Student: The target is phosphofructokinase from Prochlorococcus, with this sequence: MKIVHLVISGLFAIMLWWQYPVLASEEIEFKTYMNSWNENIEKASRYLKEAEAEFKRGDELQGCVKQRQAAKYGIKGTESLIKAFEISESTSDLSNIQSGLDKWKELRDFC
The binder is an antibody Fv, a heavy chain (HC) and a light chain (LC), each numbered sequentially from its first residue: VH: QVQLLESGGKLVKPGGSLRLSCAASGFTFSSTSMIWIRQAPGKGLEWISYIFGSGGRAIYADSLMGRFTISRDNAKNSLYLQMNSLRTEDTAVYYCAREGTNSNGRGFIPFAIDHWGQGTLVTVSS VL: DIVMTQSPLSLPVTPGEPASISCRSSQSFMPYLGRSLLEWYLQKPGQSPQLLIYLVSNRASGVPDRFSGSGSGTDFTLKISRVEAEDAGVYYCMQNDFFPATFGGGTKVEIK

Co-folded model of the target and the binder:
């Protein structure tokens, strides 16, 4: 079994160490899902910050547009993280990540 | 203005049951996740139960060991906590709280607990 | 469950002086926002808790700018630049990234 390096990009710092054991045959697939998570969560964070600004300005319509955009990317990213954790057999953490997915869906449906 | 008002707290003997209610107003209750939090006398805050908006999926702290059930009635804007097999360590003030959302076009506070009721006291004693 | 450890447990402060409260989590988390859902609550004597800070550093509506939050990873700090009499109470941090959400043990701020 080969330890795969976890990479986080953008605001979240670059993580250079493999924390999740994966088979060598699954390494490319694992990295693909981790990259998808990183990219989508960065977009979700930006849109959520924009939504907050619109709500503070009193623009409910634009706030909800940005909030749904944030949730769209949050859902996609978190689904990718679930897949990566399934590949690495890190299943003890999956219930918490699944609950995070549910929070993104609640945020999407609130508006 | 968001309002949360708990009721139903009283003295109950160990092994007994009690249902708490929380009346909600001033926001779209059916789309808002709700939380029960308790505080034993002289102690800190303990998150105990959470229920998602529509759909009613519930999550509990492990310490409850299946003795409590959170539920909601969206038609009545009401949140409930059914407490069974009560123990003396369940003695606490029980707070109804909501997960932060848009309220009256004001402030977006993602997932934080932005409003708390005044609490209702449950005493479990022989 | 994520353990949140606060220090100090008690913090007597002279009015006008700064105060600093530490909160440490048992593990690092950011599973769906890429930012910690780390919150601070104040419970004034005889009152329900109230939200002060969300997302580590964002002040809730109506919270004075003398309150500031910071931190990353497992270490978080709430600072009060100039403590006032109305700031007395118990301060709680809370992590909200993982179910169950968990509070720190509290820090009692007393005005001398």
Structures and effects alike are computed, not measured: each effect comes from comparing a structure prediction model's interface scores. In the first mutant, what do HC proline 110 to valine and LC serine 36 to asparagine do?

Tutor: Neither old residue holds a steady contact with the target. The pair is expected to hurt, so the starting design stays in place. The mutant has no reliable predicted docking, and the contacts don't explain why.

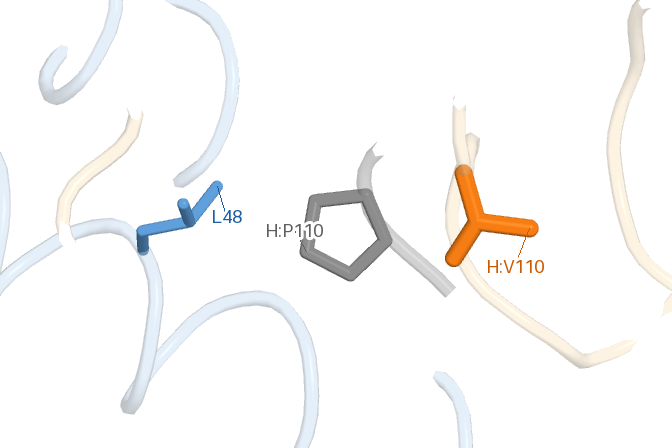
Close-up of HC proline 110 to valine near target Leu48, with the old side chain gray, the new one orange and the target blue. Each close-up shows one of several predicted models, with close polar atoms joined by dashes; only those that persist from model to model count as bonds in the text.

Student: Next, HC glycine 107 to phenylalanine with LC tyrosine 32 to glycine?

Tutor: HC Gly107 touches nothing steadily. LC Tyr32 packs against target Gly100 and Lys103, and its backbone hydrogen-bonds to Trp104. This mutant is also expected to hurt, and its docking is too uncertain to read. Glycine has no side chain to replace tyrosine's packing, which may contribute, but the two swaps can't be separated.

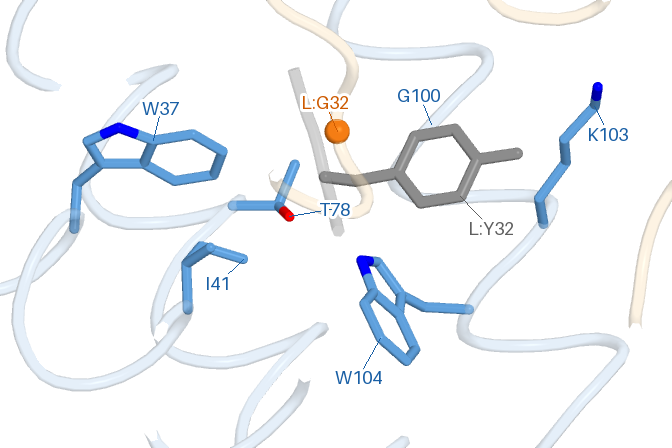
Close-up of LC tyrosine 32 to glycine, with target Trp37, Gly100, Lys103 and Trp104 among the residues drawn.

Student: What about four swaps on the starting design: HC serine 33 to asparagine, HC phenylalanine 111 to methionine, LC leucine 33 to tyrosine and LC tyrosine 54 to tryptophan?

Tutor: HC Ser33 hydrogen-bonds to target Glu106, HC Phe111 packs on Lys103 and Leu107, and LC Leu33 packs on Trp104. LC Tyr54, in the framework, has no steady contact. Together the swaps are expected to hurt. No dependable interface is predicted, so nothing shows which swap matters.

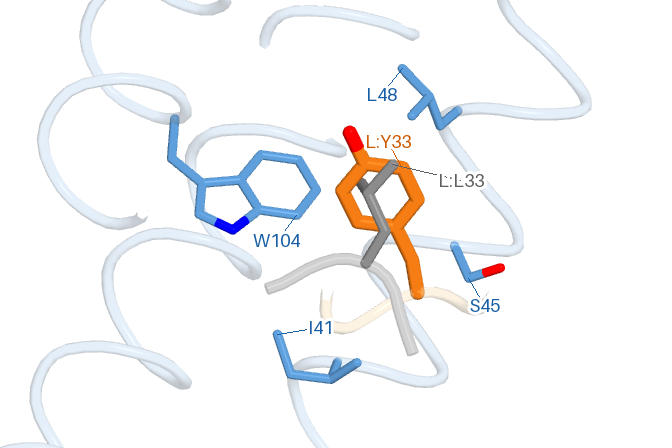
Close-up of LC leucine 33 to tyrosine, with target Ile41, Ser45, Leu48 and Trp104.

Student: And HC asparagine 102 to isoleucine plus HC glycine 105 to asparagine?

Tutor: HC Asn102 packs between target Phe55 and Phe110, while the backbone of HC Gly105 hydrogen-bonds to Glu60. Again the prediction is a loss, with no trustworthy pose. A side chain at position 105 may crowd a tight spot, though that is only a guess.

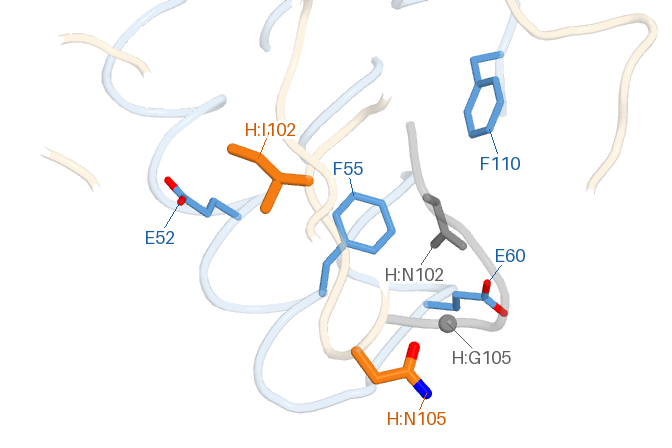
HC asparagine 102 to isoleucine and HC glycine 105 to asparagine, laid onto the earlier design's pose, with target Glu52, Phe55, Glu60 and Phe110.

Student: Try HC serine 31 to tyrosine, HC asparagine 102 to arginine and HC phenylalanine 108 to valine.

Tutor: HC Ser31 only grazes target Glu106. HC Asn102 sits on Phe55 and Phe110, and HC Phe108 covers Glu52, Phe55, Gln67 and Leu107. The mutant is expected to hurt, and the starting design is kept. With the docking unsettled, the three effects can't be told apart.

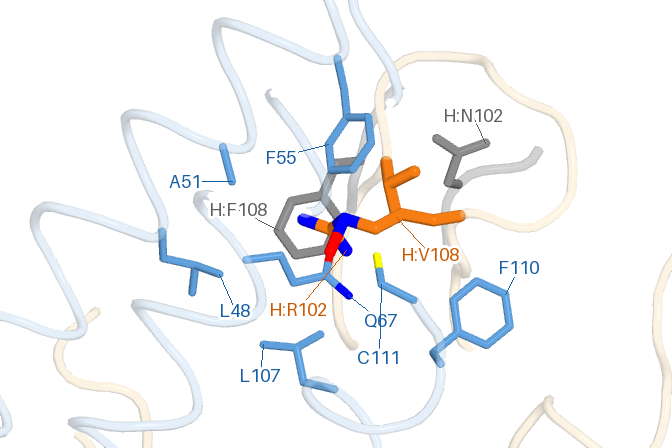
Close-up of HC asparagine 102 to arginine and HC phenylalanine 108 to valine, with target Phe55, Gln67, Leu107 and Phe110 among the residues drawn.

Student: Then HC serine 33 to tyrosine with HC arginine 57 to tyrosine?

Tutor: HC Ser33 hydrogen-bonds to target Glu106, and HC Arg57 forms a salt bridge with Asp102. Losing them is expected to hurt, and the new pose is unclear. Tyrosine lacks the positive charge that pairs with Asp102, a likely part of the problem.

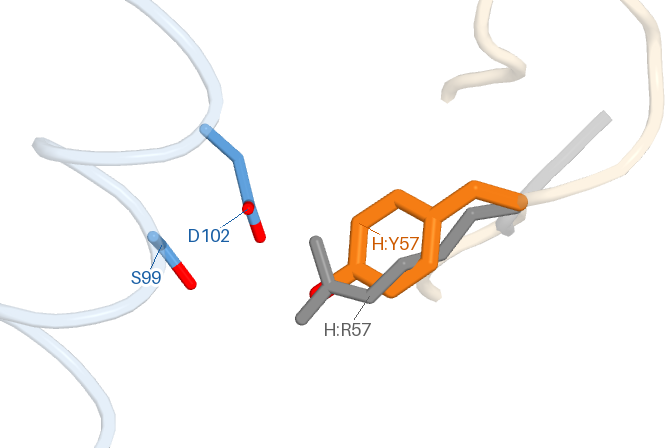
HC arginine 57 to tyrosine, laid onto the earlier design's pose, with target Ser99 and Asp102.

Student: Now HC glycine 107 to threonine, LC tyrosine 32 to leucine, and LC phenylalanines 98 and 99 both to asparagine?

Tutor: HC Gly107 has no steady contact. LC Tyr32 packs on target Gly100 and Lys103, LC Phe98 on Asn96, and LC Phe99 on Ser99 and Lys103. This mutant is expected to help, and becomes the best design so far. LC Leu32 now packs on Asn96, Ile97 and Gly100, keeping its backbone bond to Trp104. LC Asn98 still packs on Asn96. LC Asn99 hydrogen-bonds to Ser99, and its backbone bonds to Asn96. Polar asparagine probably suits this polar patch, but the swaps arrive together.

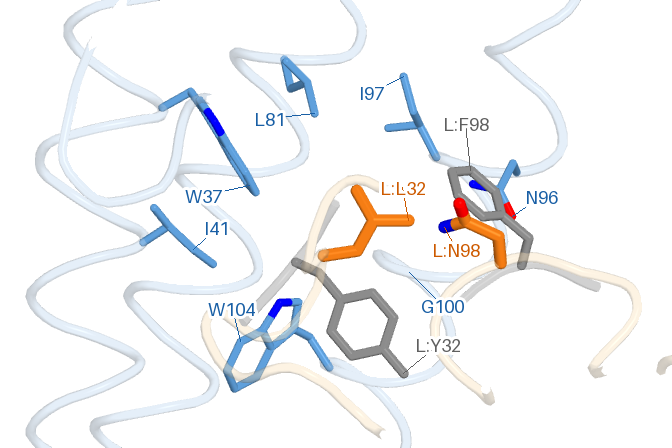
Close-up of LC tyrosine 32 to leucine and LC phenylalanine 98 to asparagine, with target Asn96, Ile97, Gly100 and Trp104 among the residues drawn.

Student: On that design, HC phenylalanine 108 to glutamate, LC methionine 30 to valine, LC glycine 34 to tryptophan and LC asparagine 58 to glutamine?

Tutor: HC Phe108 packs on target Glu52 and Phe55, and LC Met30 on Trp37. The backbone of LC Gly34 hydrogen-bonds to Ser45, and LC Asn58 bonds to Glu52. The mutant is expected to hurt badly, and no dependable docking remains. Placing HC Glu108 near the like-charged Glu52 may be one cause.

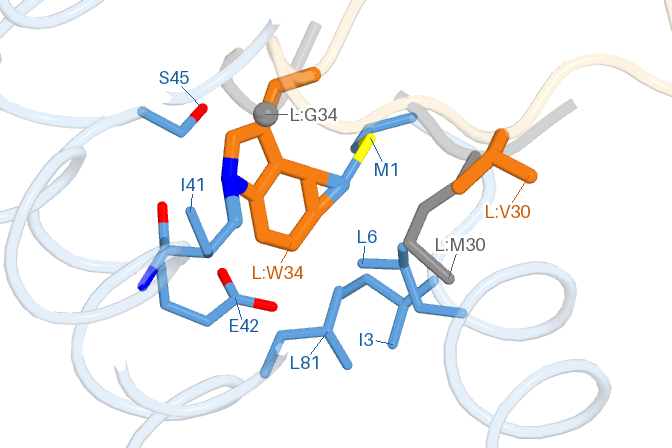
Close-up of LC glycine 34 to tryptophan and LC methionine 30 to valine, with target Ile41, Ser45 and Leu81 among the residues drawn.

Student: And HC isoleucine 109 to leucine with LC leucine 33 to phenylalanine?

Tutor: HC Ile109 has no steady contact, while LC Leu33 packs on target Lys103 and Trp104. The pair is expected to help greatly, giving a new best design so far. LC Phe33 keeps both contacts and adds Gly100, HC Leu109 reaches Glu52, and HC Tyr50 now packs on Lys103. The larger, aromatic side chain at LC 33 likely covers more of the target.

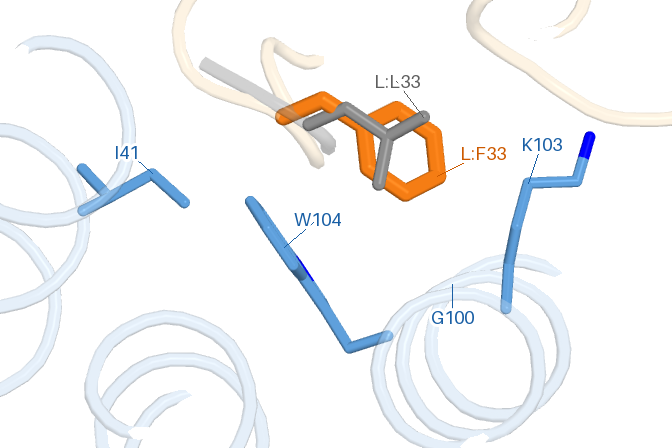
Close-up of LC leucine 33 to phenylalanine, with target Ile41, Gly100, Lys103 and Trp104.

Student: From there, LC serine 36 to isoleucine and LC asparagine 98 to leucine?

Tutor: LC Ser36 has no steady contact, and LC Asn98 packs on target Asn96. The mutant is expected to hurt, so it is dropped. LC Leu98 still packs on Asn96 and LC Arg35 gains Leu48, but LC Leu32 loses Asn96. These small changes don't clearly explain the result.

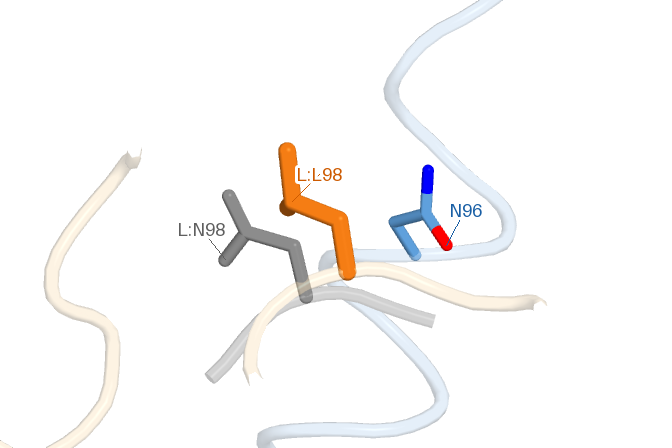
Close-up of LC asparagine 98 to leucine, with target Asn96.

Student: What if HC isoleucine 59 becomes lysine, LC phenylalanine 29 valine, LC proline 31 methionine and LC leucine 55 arginine?

Tutor: LC Pro31 packs on target Ile14 and Trp37. The others only brush the target: HC Ile59 at Ser99, LC Phe29 at Ile14, LC Leu55 at Glu52. Together they are expected to hurt badly, even though LC Arg55 gains a salt bridge with Glu52 and HC Lys59 packs on Ser99. LC Met31 merely skims Trp37 and Ile41, so weaker packing there may outweigh the gains.

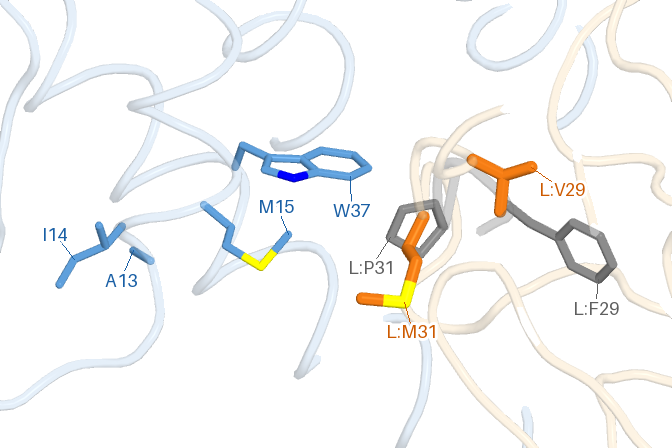
Close-up of LC proline 31 to methionine and LC phenylalanine 29 to valine, with target Ile14 and Trp37 among the residues drawn.

Student: Next, HC asparagine 104 to serine, HC phenylalanine 108 to alanine and LC alanine 101 to tyrosine?

Tutor: HC Asn104 hydrogen-bonds to target Glu60, HC Phe108 now just skims Gln67 and Leu107, and LC Ala101 touches nothing steadily. The mutant is expected to help and is carried forward. It loses the bond from HC Ser33 to Glu106 and the salt bridge from HC Glu99 to Lys103. LC Tyr101 gains a hydrogen bond to Lys103, which alanine's side chain cannot make, and this may offset the losses.

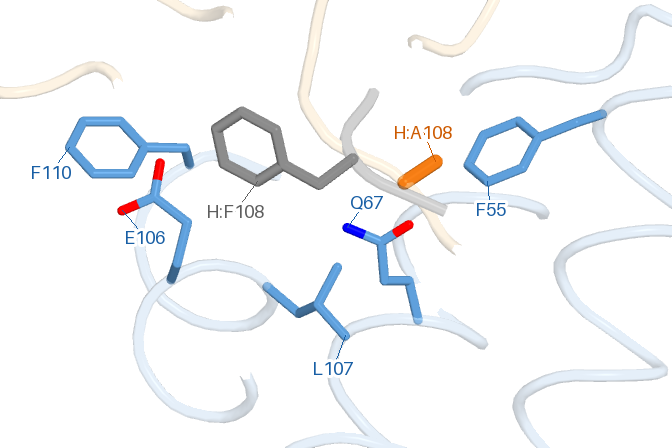
Close-up of HC phenylalanine 108 to alanine, with target Phe55, Gln67, Leu107 and Phe110 among the residues drawn.

Student: Then HC tyrosine 50 to aspartate, HC arginine 57 to tyrosine, HC serine 104 to arginine and LC leucine 32 to alanine?

Tutor: HC Tyr50 packs on target Lys103, HC Arg57 on Asp102, and LC Leu32 on Asn96 and Ile97, with its backbone bonded to Trp104. HC Ser104 grazes Glu60. This mutant is expected to hurt badly. The pose shifts and all four positions lose steady contact. Alanine is probably too small to replace leucine's packing, but no swap is isolated.

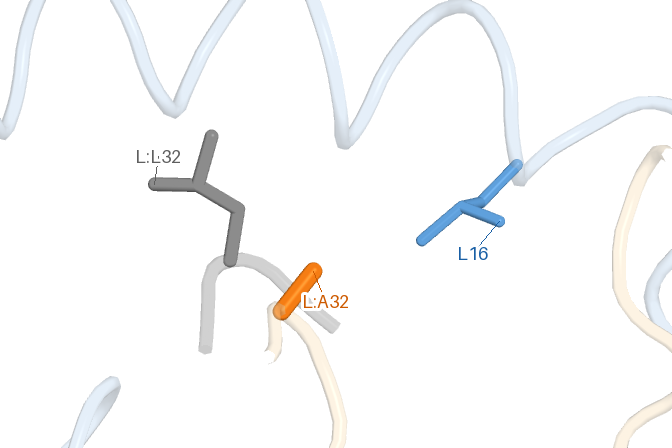
LC leucine 32 to alanine, with the old binder laid onto the new pose, near target Leu16.

Student: And HC asparagine 102 to valine, HC arginine 106 to leucine, LC proline 31 to glutamine and LC leucine 32 to valine?

Tutor: HC Asn102 packs on target Phe55. HC Arg106 packs on Phe110 and hydrogen-bonds to its backbone. LC Pro31 packs on Trp37, and LC Leu32 on Asn96 and Ile97. A large loss is expected here too, and the pose moves. HC Leu106 packs on Phe55 instead, LC Val32 reaches only Gly100, and LC Arg35 loses its salt bridge with Glu52. Leucine cannot make arginine's hydrogen bond, one plausible factor among several.

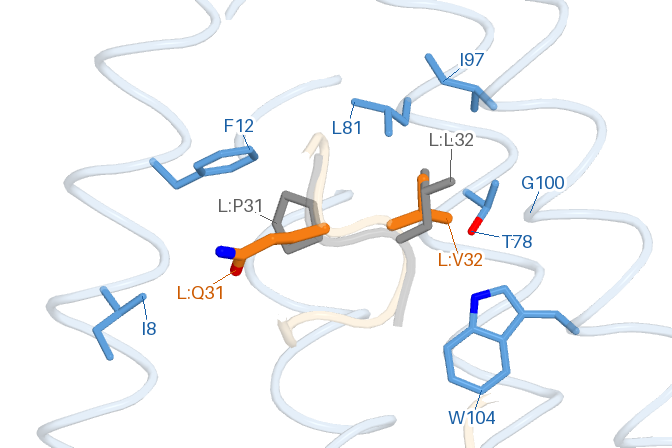
Close-up of LC leucine 32 to valine and LC proline 31 to glutamine, with target Ile97, Gly100 and Trp104 among the residues drawn.

Student: Last, LC phenylalanine 33 to leucine with LC asparagine 98 to phenylalanine?

Tutor: LC Phe33 packs on target Gly100, Lys103 and Trp104, and LC Asn98 on Asn96. The pair is expected to hurt badly. LC Leu33 loses Gly100, LC Phe98 still packs on Asn96, and contacts from HC Arg106, LC Met30 and LC Pro31 disappear. Losing the aromatic ring at LC 33 is a likely contributor.

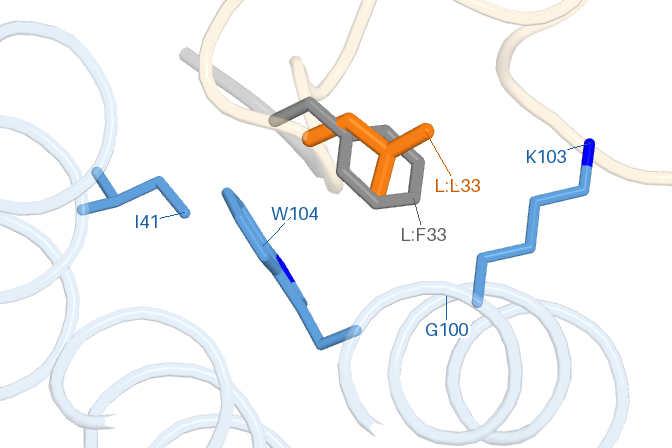
Close-up of LC phenylalanine 33 to leucine, with target Ile41, Gly100, Lys103 and Trp104.

Student: So which design finishes on top?

Tutor: The one with HC Ser104, Thr107, Ala108 and Leu109, and LC Leu32, Phe33, Asn98, Asn99 and Tyr101. It is predicted to be far better than the start: VH: QVQLLESGGKLVKPGGSLRLSCAASGFTFSSTSMIWIRQAPGKGLEWISYIFGSGGRAIYADSLMGRFTISRDNAKNSLYLQMNSLRTEDTAVYYCAREGTNSSGRTALPFAIDHWGQGTLVTVSS VL: DIVMTQSPLSLPVTPGEPASISCRSSQSFMPLFGRSLLEWYLQKPGQSPQLLIYLVSNRASGVPDRFSGSGSGTDFTLKISRVEAEDAGVYYCMQNDNNPYTFGGGTKVEIK

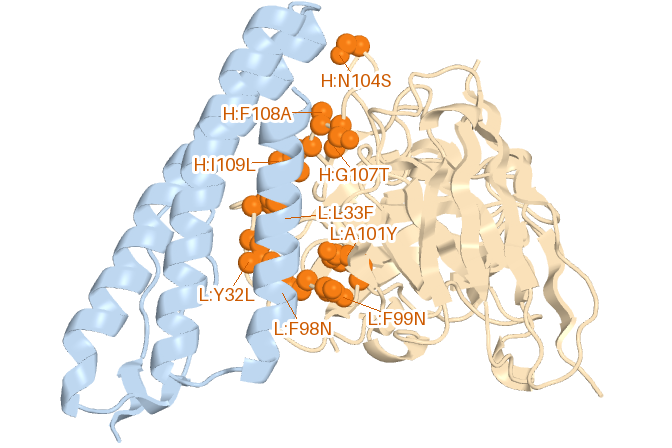
The whole final complex, with the target pale blue, the binder pale orange and the side chains that differ from the start as orange spheres.

Student: What does this target want from a binder?

Tutor: The predictions favor a light chain that covers the stretch from Asn96 to Trp104. LC 32 wants a mid-sized greasy side chain: leucine sits in the best design, while glycine, alanine and valine all appear in losing mutants. LC 33 favors phenylalanine, LC 98 and 99 favor asparagine, and LC 101 favors tyrosine for Lys103. LC Pro31 is worth keeping against Trp37, since methionine and glutamine both come with losses.

On the heavy chain, they favor keeping Arg57 by Asp102, Asn102 by Phe55, Arg106 at Phe110, and aromatic Tyr50 and Phe111 around Lys103. HC 108 tolerates alanine once its phenylalanine has little contact, but glutamate there is best avoided. So is counting on one new salt bridge, as LC Arg55 shows, if good packing may be lost elsewhere. Most swaps are tried in groups, so these are leanings rather than proofs for single residues.